The starting design was a 64-residue minibinder that sat on the β-sheet of a germin-like protein from Pentapetalae.

Target sequence: MCPHTHPRGGEIIFVVDGALTVGTVDSNGKLYKNVLQKGDVFVFPKGLPHYQANFDKANKAVVVSAFGSSNAGTVSLPKNLFGSSIPDEVLTKAFKISADTVQQLRTGQN

Starting binder: MSRKEKLFEELRRRLDEVVGDEDLEPAKEEALDFIRALLDADFGEFEFEVFEGGEVIRQYFTVN

Structure prediction before any mutation:
Amino acid sequence: MCPHTHPRGGEIIFVVDGALTVGTVDSNGKLYKNVLQKGDVFVFPKGLPHYQANFDKANKAVVVSAFGSSNAGTVSLPKNLFGSSIPDEVLTKAFKISADTVQQLRTGQN
Amino acid sequence: MSRKEKLFEELRRRLDEVVGDEDLEPAKEEALDFIRALLDADFGEFEFEVFEGGEVIRQYFTVN
Repeated sequence: MCPHTHPRGGEIIFVVDGALTVGTVDSNGKLYKNVLQKGDVFVFPKGLPHYQANFDKANKAVVVSAFGSSNAGTVSLPKNLFGSSIPDEVLTKAFKISADTVQQLRTGQN
Repeated sequence: MSRKEKLFEELRRRLDEVVGDEDLEPAKEEALDFIRALLDADFGEFEFEVFEGGEVIRQYFTVN
């Protein structure tokens, strides 16, 4: 759901039921996205940011994932950027946002 | 029995817990083919996720 990475292993997914909105961003910033249906597969390369979401409030989506590592790991980008001790000045400069906005984003990670 | 056979049966059992609807038996068969193929290719970790009502309800199975 939240954008995240798997630092030590790539991921391939298979949609068992429902529909799933997915995407991944490559190292050049290009977004590869789709809305997967039952029976579709998608690959999330190792280390790249990606997301999965079911925006259909009425229907479930069921997905099986396989990782190329027995310890792929997961790094949640919103949580680790705003819910950690990265100094405010690093975040305000990087995102070109105010310190007040950084605080709002940190509060949202609670 | 072999390690991969034990892992496949555990993954089958988990899939049945996550997808219990008989109308989904053909979809479960395709998912098992996917799992079998990736076990044969030595993928090391498998995970089942259910996305319901904007929330992720996660059921998790890991193999090494």

The binder's first strand ran along the target strand from A61 to F67, pairing with it through backbone hydrogen bonds. Its second helix laid A27, A31, F34, I35 and L38 across a hydrophobic patch that included target I12, F14, V16, V64 and A66. All structures and shifts in binding described here were computed, and none was checked by experiment. Each variant was compared with its parent, the best design up to that point, and every change was made in the binder.

The first variant carried F43R, in the loop leading into the first strand, where the phenylalanine had rested against target I12, A66, F67 and G68. The modelled interaction got much weaker. The binder could no longer be placed with confidence, so there were no reliable new contacts to read. Probably a charged side chain was a poor substitute for a ring covering nonpolar surface.

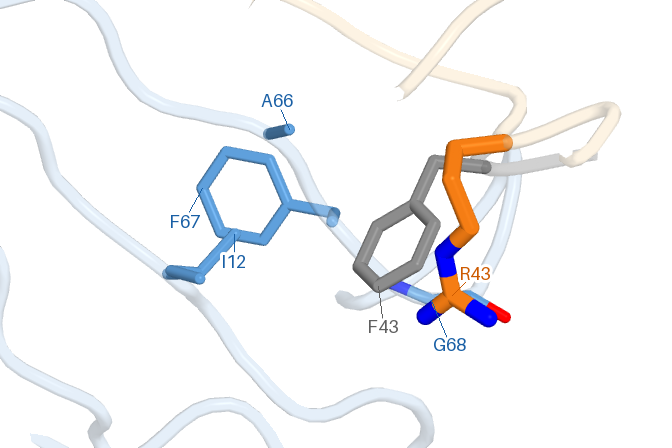
F43R beside target I12, A66, F67 and G68, with the old side chain in gray, the new one in orange and target residues in blue. Only one of the repeated predictions is pictured each time, with dashes for its possible hydrogen bonds; the text follows the consensus of the predictions, so the two can differ.

A31V enlarged a second-helix alanine that touched target F14 and V16. This weakened the modelled interaction. The valine reached the same residues, but binder A27 lost target V16, E30 lost target F14, and F34 lost target V64. Valine branches right next to the backbone, and that shape may have kept the helix from settling onto the sheet.

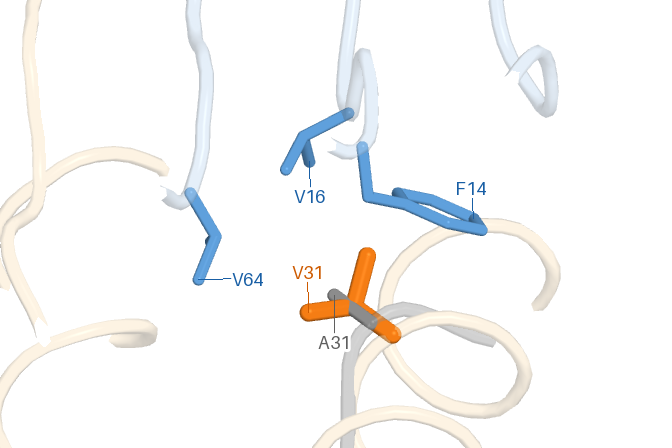
A31V with target F14, V16 and V64.

In the first strand, F46R replaced a ring that lay against target A66. The modelled interaction became far weaker, and no dependable binding arrangement emerged. Burying arginine means stripping water from its charge, and this mostly nonpolar area likely offered little in return.

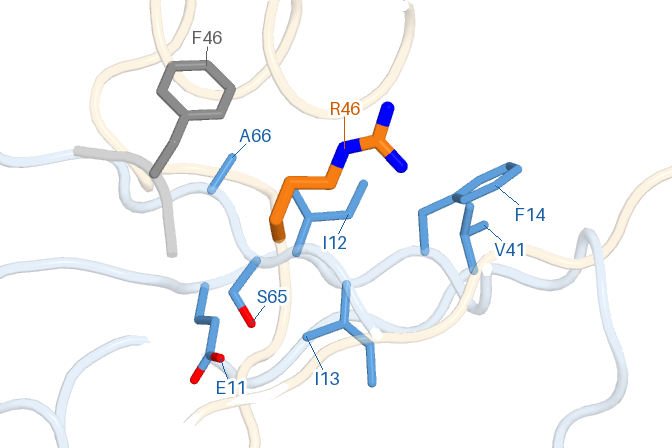
F46R, laid onto the parent's pose, with target residues including I12, F14, S65 and A66.

V19W altered the loop between the helices, at a valine in contact with target V62. Here the modelled interaction weakened sharply. The binder's position became uncertain, which leaves the cause open, though tryptophan may have been too large for the space.

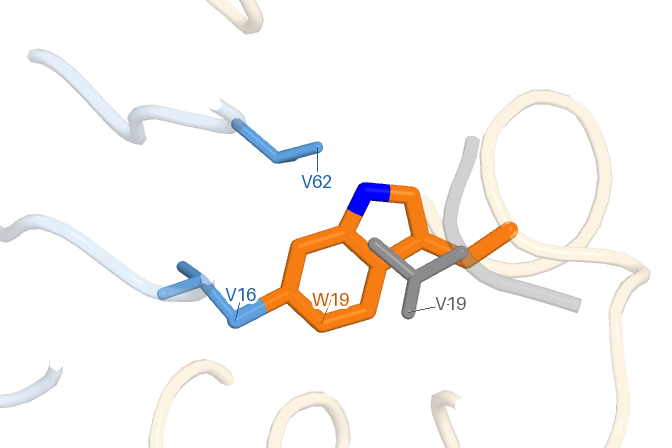
V19W near target V16 and V62.

G54L added a side chain in the loop between the binder's strands, where the glycine only grazed target N54. The result was a much weaker modelled interaction, with no trustworthy placement on the target. So slight a contact hardly explains the loss. Glycine can adopt backbone angles that are costly for leucine, and the turn may have depended on that.

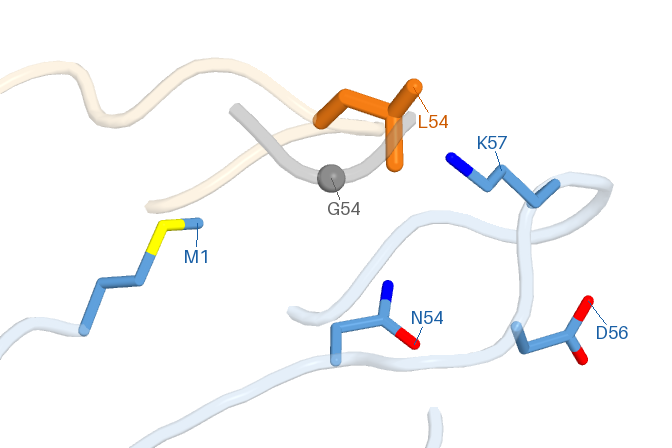
G54L, laid onto the parent's pose, with target M1, N54, D56 and K57.

F46Y put a hydroxyl on the first-strand ring that touched target A66. The modelled interaction stayed about the same, and the starting design remained the parent. Tyrosine kept the contact, although binder V19 lost target V62 and binder A31 lost target V16. Set beside F46R, this suggested that an uncharged aromatic ring suited the position, with or without a polar tip.

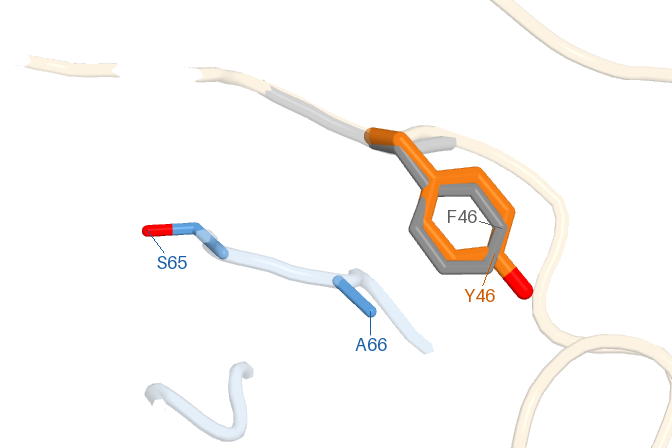
F46Y with target S65 and A66.

Just before the first strand, G44P replaced a loop glycine whose backbone hydrogen-bonded to that of target F67. The modelled interaction got much stronger, and this variant became the parent. Proline gave up that bond and instead nestled against target G68, S69 and S70. Its ring supplied contact surface that glycine lacked, and probably also stiffened the loop in a shape suited to the target.

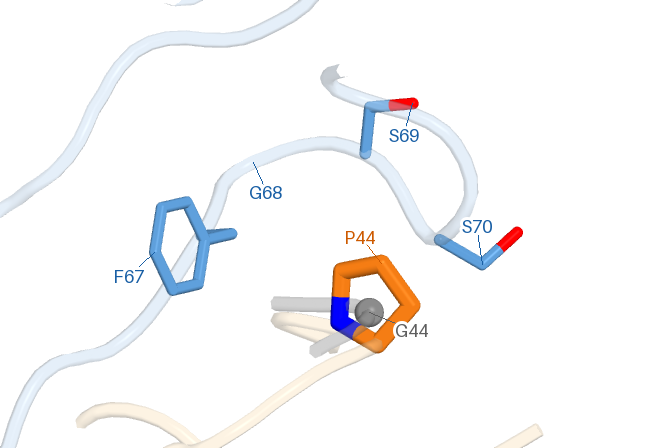
G44P with target F67, G68, S69 and S70.

The next variant combined A27V in the second helix with F48I in the first strand. The alanine had touched target V16, and the phenylalanine target V64. Together they strengthened the modelled interaction, and both were carried forward. V27 reached target F14 and K38 as well as V16, whereas I48 only brushed target V62, V63 and V64. Elsewhere, binder V18 gained a backbone hydrogen bond to target K60, V19 met target V16, and L24 met target K38, while L38 lost target A66. Fuller coverage of the patch by valine and repacking around the smaller isoleucine were both plausible reasons, but neither change was tested alone.

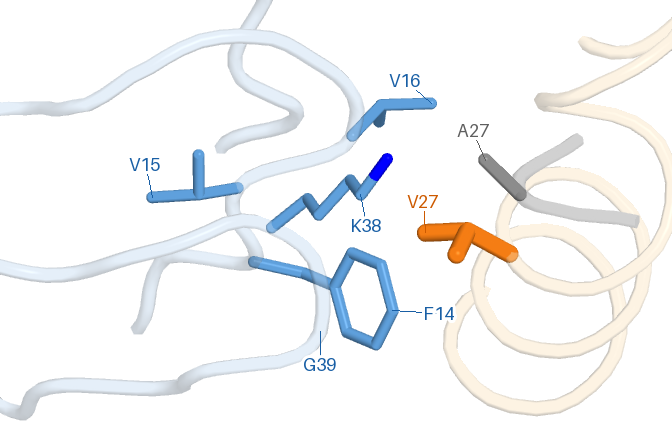
A27V with target F14, V15, V16, K38 and G39.

E49A trimmed a first-strand glutamate whose backbone paired with target V63. There was no real shift in the modelled interaction, so the parent stayed. Alanine kept the pairing, while binder E47 lost its contact with target F67. The main-chain bond, which needs no particular side chain, seemed to be what counted here.

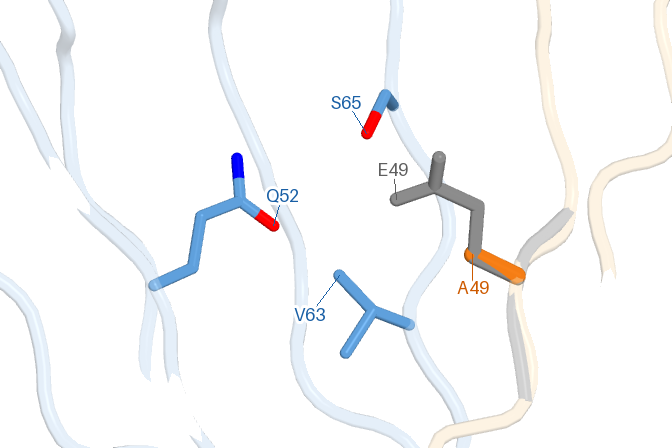
E49A with target Q52, V63 and S65.

On the same strand, E47I replaced a glutamate that paired with the backbone of target S65 and leaned on target F67. The modelled interaction held level, and the change was not kept. Isoleucine made the same contacts, so a more hydrophobic side chain apparently added little to what glutamate already provided.

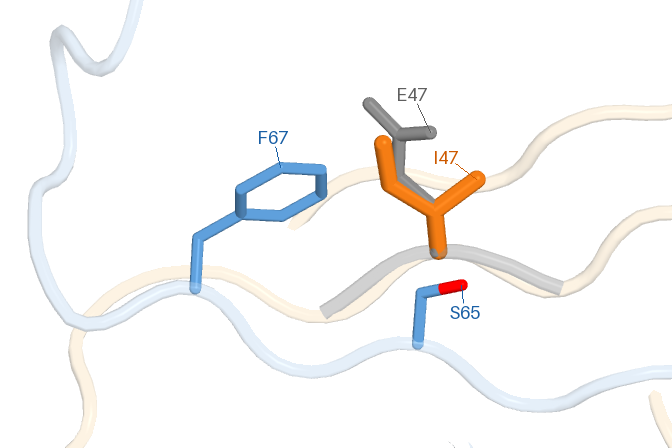
E47I with target S65 and F67.

Y60R lay in the second strand, at a tyrosine with no consistent contact with the target. The modelled interaction grew stronger, making this the new parent. The arginine had no lasting contact either, and the differences appeared elsewhere. Binder L15 moved from target V16 to V64, L38 regained target A66, and E49 gained a hydrogen bond to target Q52, while V50 lost target K60. An indirect effect on how this acidic binder folded or sat was possible, but the contacts did not establish a cause.

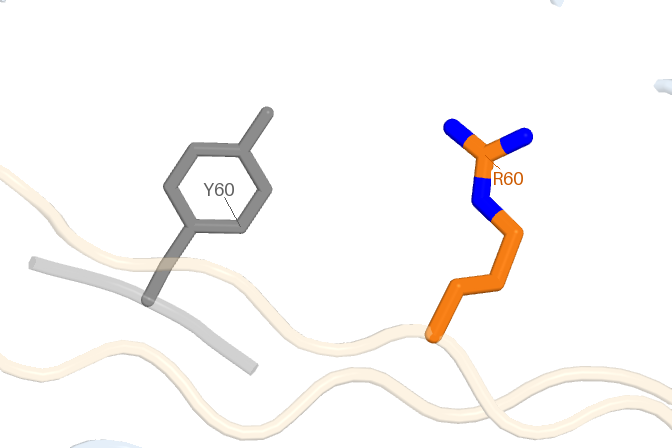
Y60R, with the old binder laid onto the new pose and no target residue close enough to draw.

A31G removed the methyl group that the second helix presented to target F14 and V16. This left the modelled interaction essentially unchanged, and alanine was retained. Glycine only skimmed target F14. Neighbors such as binder V27 and F34 may have covered the patch well enough to make the methyl dispensable.

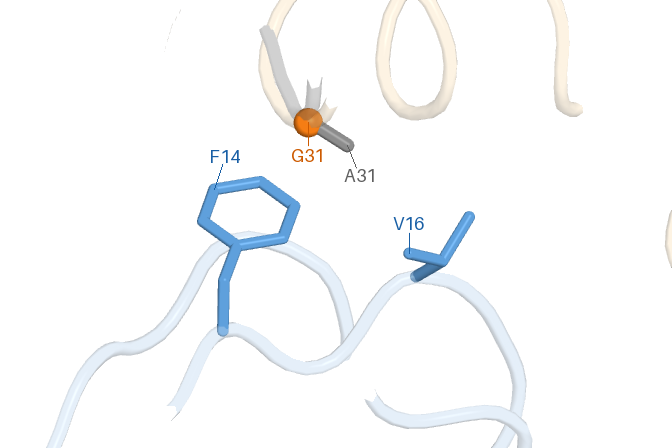
A31G with target F14 and V16.

In the second strand, R58Q swapped out an arginine that touched target M1. The modelled interaction was about as strong as before, and the parent stood. Glutamine found no regular partner on the target, and binder E49 lost a hydrogen bond to target S65. Neither lost contact appeared to carry much weight.

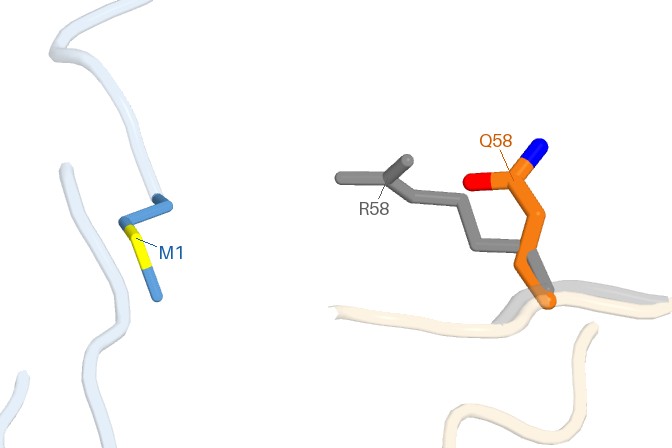
R58Q with target M1.

E30R reversed the charge of a second-helix residue lying against target F14. The modelled interaction neither gained nor lost appreciably, so glutamate stayed. Arginine kept that contact and also reached target G39, hydrogen-bonding to its backbone. Meanwhile binder E49 lost its bond to target Q52, and R58 lost target M1. The gains and losses may have cancelled, or all may have been minor.

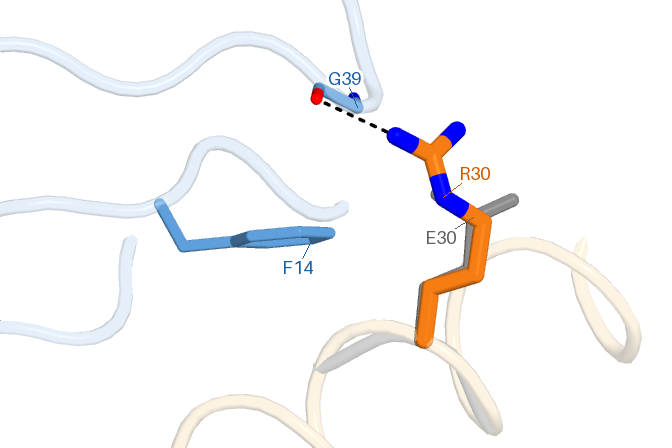
E30R with target F14 and G39.

A31M and E45T were tried together. The helix alanine had touched target F14 and V16, while the strand glutamate paired with the backbone of target F67 and contacted target F67 and S70. The modelled interaction came out much the same, and neither change was kept. M31 held the alanine's contacts, and T45 held those with target F67 but not S70. Binder V19 gained target D17, and binder D23 made a backbone hydrogen bond to target K38 while approaching the like charge of target D17. Binder L24 lost both of those target residues, and E49 lost its bond to target Q52.

Tolerance of methionine hinted that valine's trouble at position 31 had been its branching more than its size, although the different parent and the accompanying change blurred the comparison.

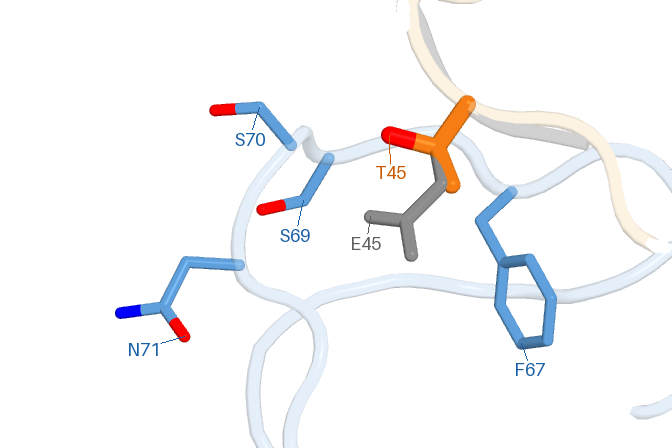
E45T with target F67, S69, S70 and N71.

F51Y and E52D came as a pair at the end of the first strand. The phenylalanine had lain among target L20, Q52, N54 and V63, with backbone hydrogen bonds to target N54 and A61, and the glutamate had touched target K60. Little happened to the modelled interaction, and the parent was retained. Those contacts all survived, and tyrosine added a hydrogen bond to target Q52 and packing against target A61. Binder L38 lost target A66, and E49 lost its bond to target S65. A new hydrogen bond often just replaces one to water, which may be why the pair brought no net benefit.

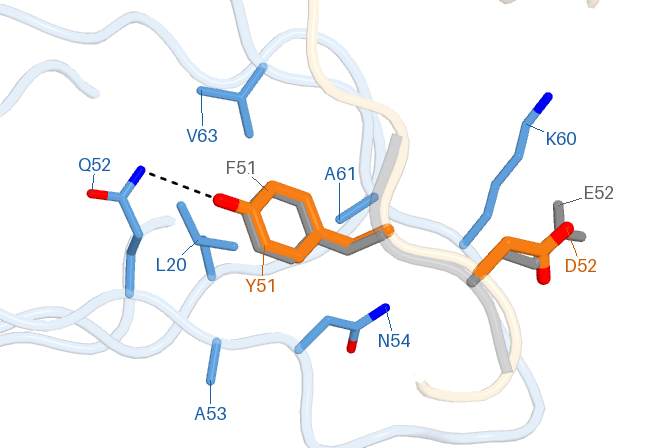
F51Y and E52D with target residues including L20, Q52, N54, K60, A61 and V63.

E49D shortened the strand glutamate, which in this parent hydrogen-bonded to target Q52 and S65, paired with target V63 and sat near the like charge of target E11. The modelled interaction remained comparable, and the change was dropped. Aspartate kept only the backbone pairing, and binder E47 now lay close to target E11 instead. The side-chain bonds seemed to be worth little overall.

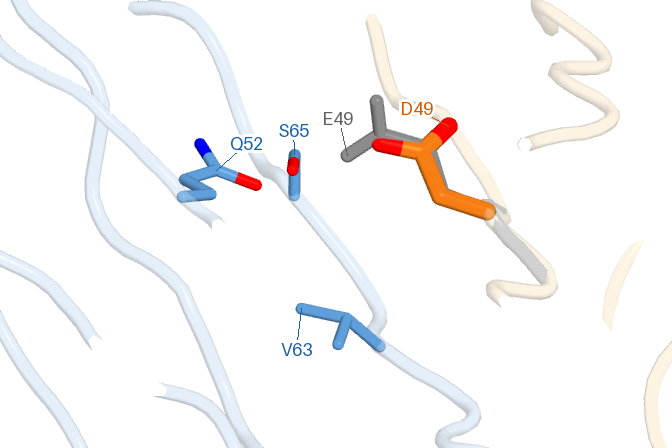
E49D with target Q52, V63 and S65.

E47T placed threonine, a common strand residue, where glutamate paired with target S65 and touched target F67. It made no clear difference to the modelled interaction and was not carried forward. Threonine preserved both contacts and added a hydrogen bond to target S65, while binder R58 lost target M1. As with isoleucine, the backbone pairing likely mattered more than the side chain.

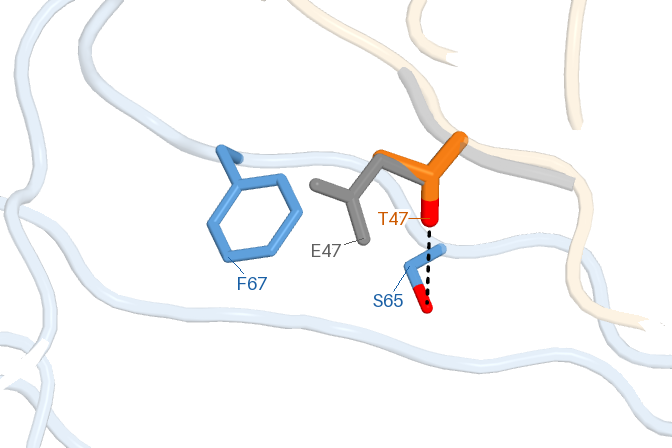
E47T with target S65 and F67.

E49M exchanged the glutamate near target E11, with its bonds to target Q52, S65 and V63, for an uncharged residue of similar length. The modelled interaction was roughly equal to the parent's, so glutamate remained. Methionine kept the backbone bond to target V63 and packed against that residue, while binder E47 lost target F67. Relief of charge repulsion may have offset the lost hydrogen bonds, a reading that also fitted alanine and aspartate here.

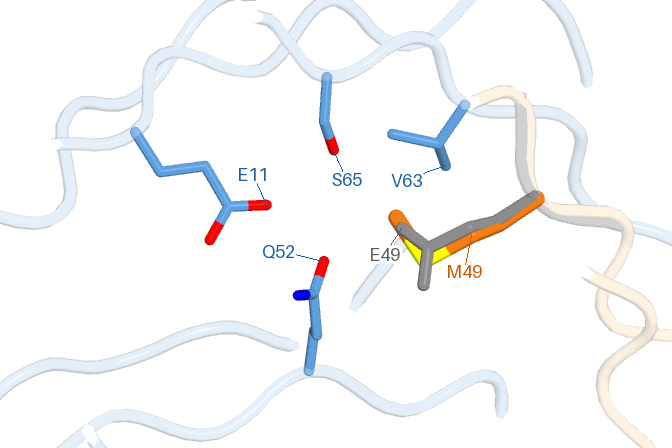
E49M with target E11, Q52, V63 and S65.

The best design overall carried A27V, G44P, F48I and Y60R, and its modelled interaction was much stronger than the starting design's, with a confidently predicted interface.

Final binder: MSRKEKLFEELRRRLDEVVGDEDLEPVKEEALDFIRALLDADFPEFEIEVFEGGEVIRQRFTVN

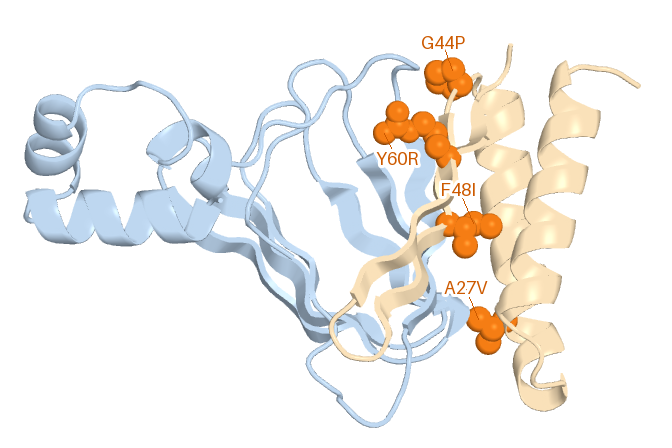
The final complex, with the target in pale blue, the binder in pale orange and the side chains that differ from the start as orange spheres.

For this target, the predictions favored a binder that paired a strand with target A61 to F67 and covered the neighboring hydrophobic patch with a helix. The backbones of binder positions 45, 47, 49 and 51 carried the pairing, and the side chains at 47 and 49 could vary considerably. Nonpolar residues at binder 27, 34, 35 and 38 covered the patch, though the last three were never varied. The preferred binder side chains were phenylalanine at 43, an aromatic ring at 46, a compact valine at 19 and especially proline at 44, against target G68 to S70. Either phenylalanine or tyrosine served at 51. Valine at 27 and isoleucine at 48 were favored as a pair, and arginine at 60 helped without steady target contact.

The predictions argued against arginine at binder 43 or 46, tryptophan at 19, valine at 31 and leucine in place of the loop glycine at 54. They showed no clear reward for extra hydrogen bonds from positions 30, 47 or 51.